Nanobody substitutions against ClpS

The target was the ATP-dependent Clp protease adapter protein ClpS from a Spirochaetaceae bacterium.

Target sequence: MDNQFSTNSDVIFETNIQEPKKYQVVLLNDDYTTKEFVVEILTNIFYIDISEAVILMEKVHSKGQAVVGVYPYDIANTKATLAIQLARKNGFPLQCQLQEE

Starting nanobody, numbered sequentially along the chain: QVQLQESGGGLVQAGGSLRLSCAASGRTNRILSTGWFRQAPGTEREFVAAIDWVFESTYYADSVKGRFTISIDKAKNTVYLQMNSLKPEDTAVYYCAALRGFRGLGAPYYWGQGTQVTVSS

All structures and effects on binding described here were computed rather than measured, and they may be mistaken.

Mutant 1. Arg100Leu + Phe102Pro made predicted affinity fall sharply. In the starting design, CDR3 residue Arg100 had hydrogen-bonded through its backbone to target Asn44, while Phe102 lay against target Glu36. The mutant could not be placed reliably on the target. Proline removes the aromatic ring and restricts the backbone, and leucine removes a positive charge, so either could have been responsible. The starting sequence remained the working design.

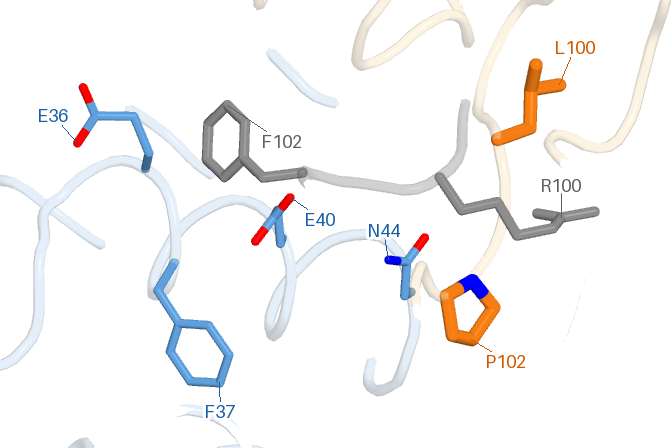
Arg100Leu + Phe102Pro laid onto the earlier pose near target Glu36, Phe37, Glu40 and Asn44, with old side chains in gray, new ones in orange and target residues in blue. Throughout, dashed lines are the polar contacts of just the one model drawn; the text goes by what most predictions agree on, which may be fewer bonds.

Mutant 2. With Arg100Tyr alone, the modelled interface deteriorated, and the binding pose became uncertain. Tyrosine could in principle make the same backbone hydrogen bond to target Asn44, so that contact did not explain the loss. The arginine side chain may have helped to shape CDR3 or to complement the acidic target surface. The substitution was dropped.

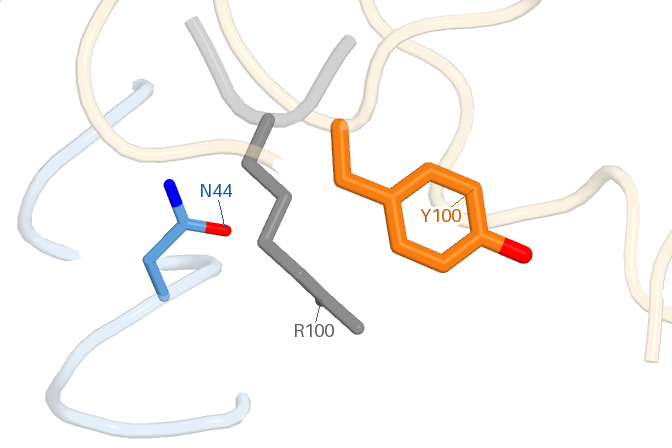
Arg100Tyr beside target Asn44.

Mutant 3. Val54Ala + Leu105Arg was predicted to boost binding. In CDR3, Leu105 had rested on target Phe37 and Glu40, whereas Arg105 formed a salt bridge with Glu40, answering the carboxylate with an opposite charge. In CDR2, the binder's Val54 had only grazed the target's Ile50 and Val54, but the smaller alanine settled against Ile50.

Contacts shifted elsewhere too. CDR1 residue Asn29 now lay against target Asp49, hydrogen-bonded to it, and made a backbone-to-backbone hydrogen bond with target Ile50. Binder Asp52 lost its close, presumably repulsive approach to target Glu36. The hydrogen bonds from binder Arg30 to the target Thr43 backbone and from binder Ser57 to target Glu36 disappeared. The gain could not be assigned to either substitution alone, and both entered the working design.

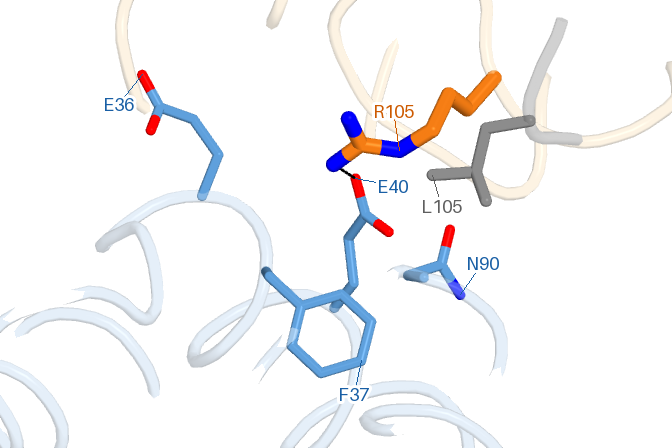
Leu105Arg, with the old binder laid onto the new pose, near target Glu36, Phe37, Glu40 and Asn90.

Mutant 4. Predicted affinity fell steeply with Arg30Trp. This CDR1 arginine had lain along target Thr43 and Tyr47, hydrogen-bonded to the Tyr47 backbone and formed a salt bridge with target Asp49. No dependable pose emerged for the mutant. A rigid, neutral indole probably could not replace a flexible chain that combined packing with polar contacts at its tip. Arg30 was kept.

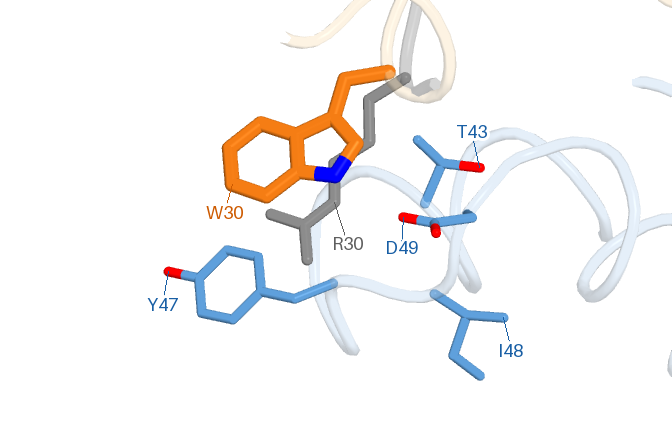
Arg30Trp laid onto the earlier pose, with target Thr43, Tyr47, Ile48 and Asp49.

Mutant 5. Arg100Tyr + Gly101Arg caused the modelled interface to deteriorate severely. Arg100 had retained its backbone hydrogen bond to target Asn44, and Gly101 had made only marginal contact with target Glu40. Moving the arginine one place along CDR3 might have paired it with that glutamate, but the mutant had no well-defined binding mode. Because Arg100Tyr had already been unfavorable in the starting design, the part played by Gly101Arg was unclear. Neither was retained.

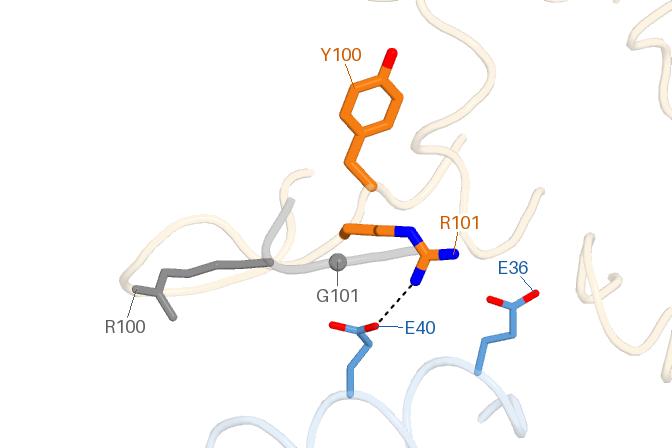
Arg100Tyr + Gly101Arg near target Glu36 and Glu40.

Mutant 6. Arg100Asp was predicted to diminish binding greatly. The position had been linked to target Asn44 through its backbone, and with aspartate the model no longer settled on a credible complex. Reversing the charge near a surface that carried Glu36, Glu40 and Asp49 plausibly introduced repulsion. Together with the result for neutral tyrosine, this suggested that arginine's charge or shape mattered even without a salt bridge of its own. The working design was unchanged.

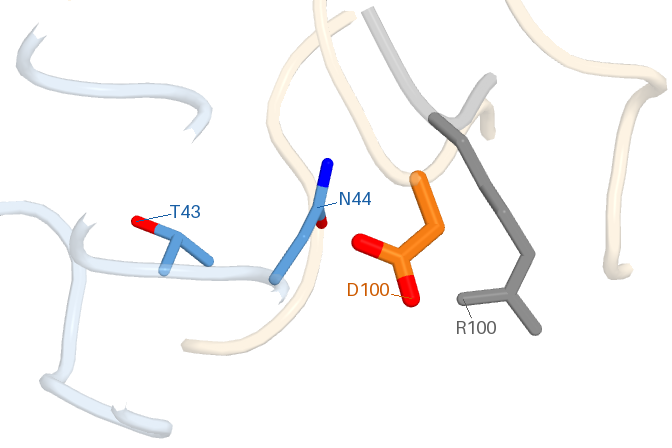
Arg100Asp laid onto the earlier pose, beside target Thr43 and Asn44.

Mutant 7. On substitution of Phe55Trp, predicted affinity rose. The CDR2 phenylalanine had covered target Lys35, Glu36, Val39 and Met57, and tryptophan kept the contacts with Lys35, Glu36 and Val39 while losing Met57. The contacts alone therefore did not account for the gain. The broader ring may have fitted better over the valine and the aliphatic stems of the lysine and glutamate. Trp55 was carried forward.

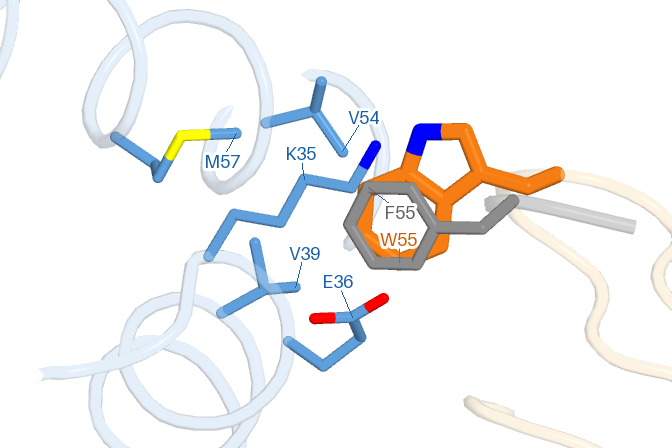
Phe55Trp among target Lys35, Glu36, Val39, Val54 and Met57.

Mutant 8. Ala54Pro + Arg100Leu brought a large fall in predicted affinity. Binder Ala54 had sat against target Ile50 and Arg100 had bonded to target Asn44, but the mutant's position on the target was unresolved. Proline may have distorted CDR2 just before Trp55. However, every mutant lacking Arg100 had fared poorly, so the leucine might have been enough to cause the loss. Both substitutions were discarded.

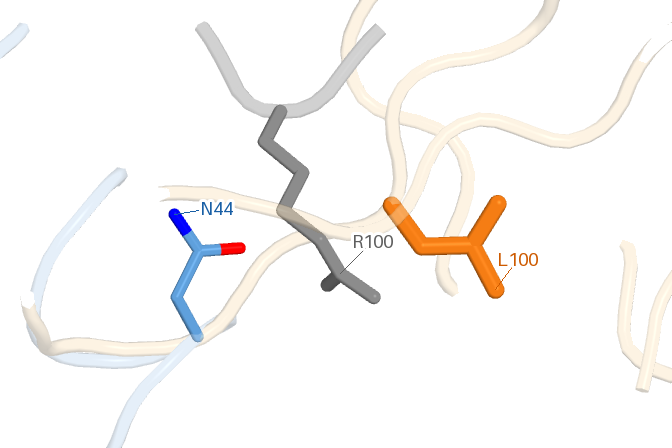
Arg100Leu laid onto the earlier pose, next to target Asn44.

Mutant 9. For Asn29Glu + Gly101Arg, the modelled interface deteriorated markedly, leaving no trustworthy pose. Binder Asn29 had engaged target Asp49 and the Ile50 backbone, while Gly101 had only brushed target Glu40. Glutamate at 29 would put a longer, negatively charged side chain beside Asp49, a likely source of repulsion. Gly101Arg again came with a second substitution, so its own effect stayed unknown. The pair was set aside.

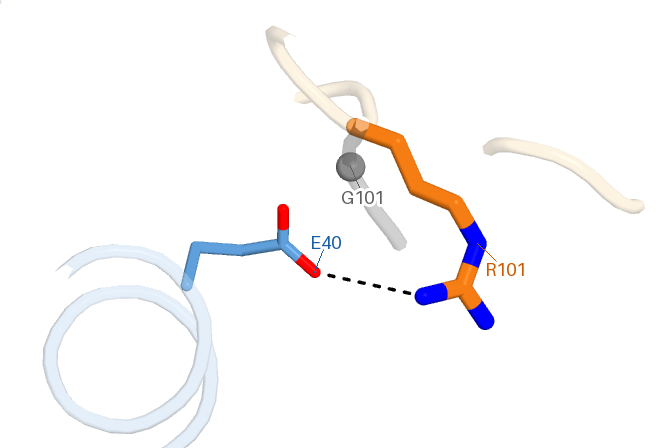
Gly101Arg near target Glu40.

Mutant 10. Leu32Ser + Ala54Glu was predicted to diminish binding substantially. CDR1 residue Leu32 had nestled against target Glu40, Thr43 and Ile50, and binder Ala54 had also touched Ile50. The mutant could not be docked with any certainty. Serine would take away most of the nonpolar bulk at 32, and glutamate would bring a charge up to the isoleucine, so both probably suited this hydrophobic spot poorly. The working design stayed as it was.

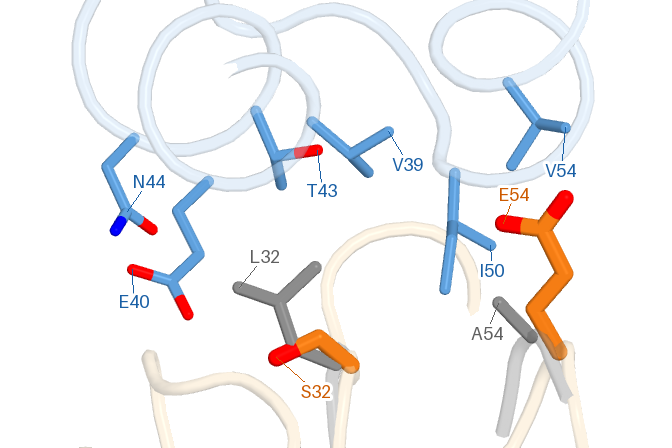
Leu32Ser + Ala54Glu laid onto the earlier pose, with target Val39, Glu40, Thr43, Asn44, Ile50 and Val54.

Mutant 11. Predicted affinity fell a long way with Leu32Phe + Phe102Gly. Phe102 had by now become central to the interface, spanning target Glu36, Val39, Glu40 and Ile50 and hydrogen-bonding to Glu40 through its own backbone. Binder Leu32 had shared the Glu40 and Ile50 surface. No convincing complex was obtained. Glycine presumably left a cavity and loosened CDR3, while a ring at 32 may have been too large or wrongly placed to compensate. Neither substitution was adopted.

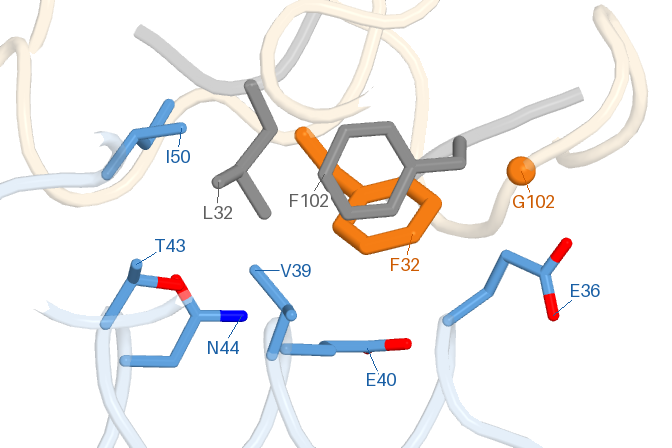
Leu32Phe + Phe102Gly with target Glu36, Val39, Glu40, Thr43, Asn44 and Ile50.

Mutant 12. Phe102Trp was predicted to diminish binding. Tryptophan still reached target Glu36, Val39 and Ile50, and it added a hydrogen bond to the Glu36 backbone. However, the phenylalanine's packing and backbone hydrogen bond with target Glu40 were gone, as was the salt bridge from binder Arg105 to the same glutamate. The larger ring seemed to have displaced CDR3 from Glu40, at a cost the new bond did not repay. Phe102 was retained.

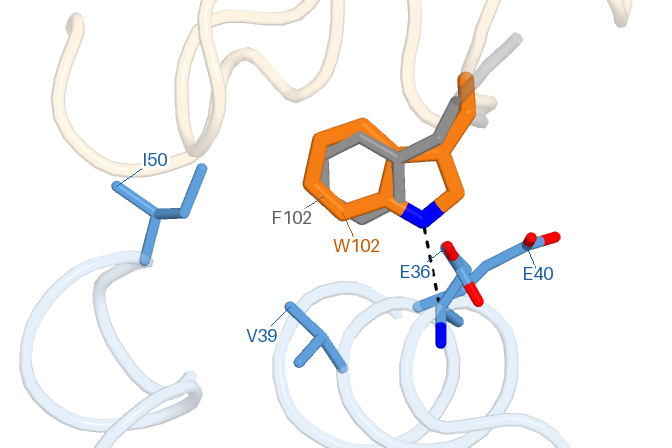
Phe102Trp against target Glu36, Val39, Glu40 and Ile50.

Mutant 13. With Leu32Ile + Gly101Phe, the modelled interface improved greatly. Where Gly101 had scarcely reached target Glu40, phenylalanine now lay against it. Ile32 kept leucine's contacts with target Glu40 and Thr43 but not with Ile50. Binder Trp55 exchanged target Val39 for target Val54 and Met57, and binder Arg30 lost its salt bridge to target Asp49.

The new ring may have filled unused space along the glutamate's aliphatic stem, and replacing glycine may also have stiffened CDR3. Neither substitution was tested alone, so the credit belonged to the pair, which passed into the working design.

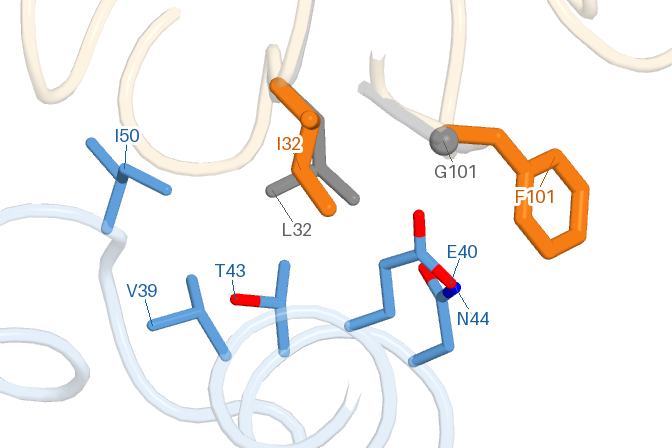
Leu32Ile + Gly101Phe with target Val39, Glu40, Thr43, Asn44 and Ile50.

Mutant 14. Ser57Asn + Gly106Glu led to a steep fall in predicted affinity and an indeterminate pose. Neither Ser57 in CDR2 nor Gly106 in CDR3 had been in consistent contact with the target, so lost contacts offered no explanation. Glutamate could have restricted a turn that relied on glycine, or added unwelcome negative charge. The pair was not carried forward.

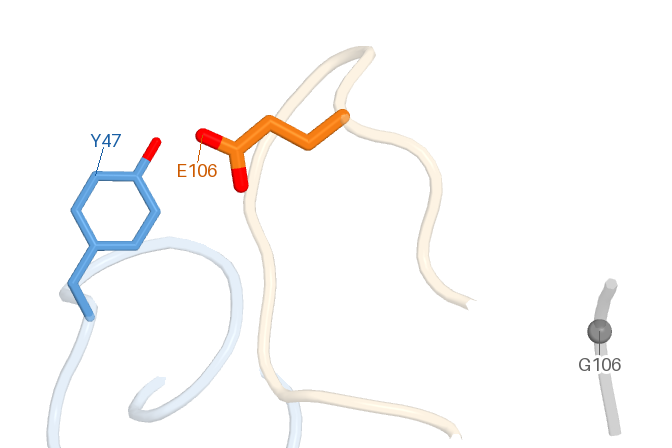
Gly106Glu laid onto the earlier pose, with target Tyr47.

Mutant 15. The modelled interface deteriorated drastically with Asn29Tyr, and no reliable binding mode was found. The compact binder asparagine had both touched and hydrogen-bonded to target Asp49 while its backbone paired with that of target Ile50. Tyrosine was probably too bulky for such a close approach. This isolated substitution, consistent with the earlier mutant containing Glu29, pointed to a preference for a small, neutral polar residue. Asn29 stayed.

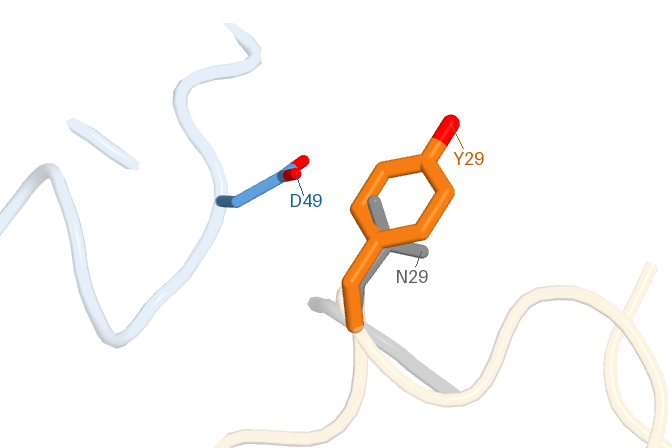
Asn29Tyr laid onto the earlier pose, beside target Asp49.

Mutant 16. Ser57Asn + Gly104Leu was predicted to diminish binding severely. Neither binder position had held a lasting contact with the target, yet the mutant could not be positioned with confidence. Leucine at 104 may have crowded the interface or disfavored a CDR3 conformation open to glycine. Since Ser57Asn was also present in mutant 14, it could equally have caused both losses. The working design was left unchanged.

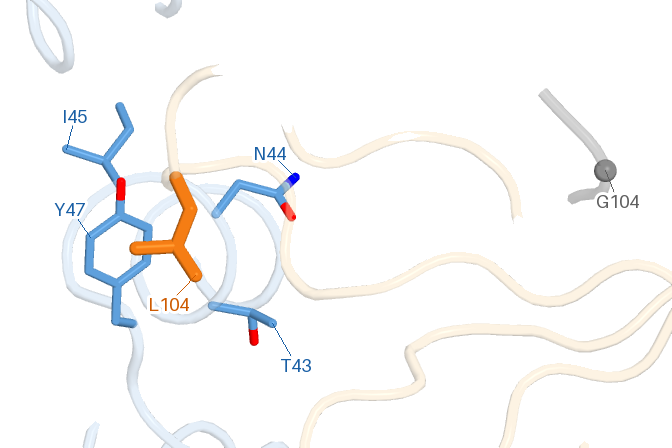
Gly104Leu laid onto the earlier pose, near target Thr43, Asn44, Ile45 and Tyr47.

The best design overall was mutant 13, which differed from the start by Leu32Ile + Val54Ala + Phe55Trp + Gly101Phe + Leu105Arg. Its predicted binding was far better than that of the starting nanobody, although confidence in its modelled interface was only moderate.

Final sequence: QVQLQESGGGLVQAGGSLRLSCAASGRTNRIISTGWFRQAPGTEREFVAAIDWAWESTYYADSVKGRFTISIDKAKNTVYLQMNSLKPEDTAVYYCAALRFFRGRGAPYYWGQGTQVTVSS

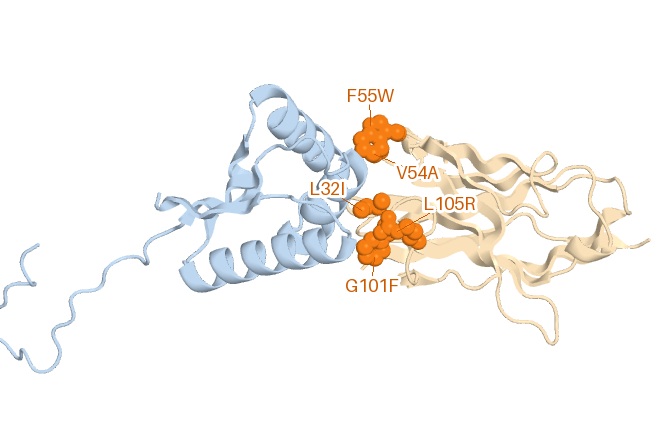
The whole final complex, with the target in pale blue, the binder in pale orange and the side chains that differ from the start as orange spheres.

On this target, the predictions favored aromatic packing flanked by positive charge. CDR3 covered the helical surface, with Phe101 on target Glu40 and Phe102 across target Glu36, Val39 and Glu40. Binder Arg103, which was never varied, paired with Glu36, and Arg105 paired with Glu40. Arginine was preferred at 100, where it touched and hydrogen-bonded to target Asn44. In CDR2, the models favored tryptophan at 55, over target Lys35, Glu36, Val54 and Met57, beside a small alanine at 54 against target Ile50. In CDR1, they favored asparagine at 29 for target Asp49 and Ile50, arginine at 30 along target Thr43 and Tyr47, and a medium-sized aliphatic residue at 32.

The clearest substitutions to avoid, each unfavorable on its own in the predictions, were tyrosine or aspartate at 100, tyrosine at 29, and tryptophan at 30 or 102. Every mutant that added an acidic residue or a proline also fared badly, as did those that replaced Ser57 along with Gly104 or Gly106, though these warnings rested mostly on paired substitutions.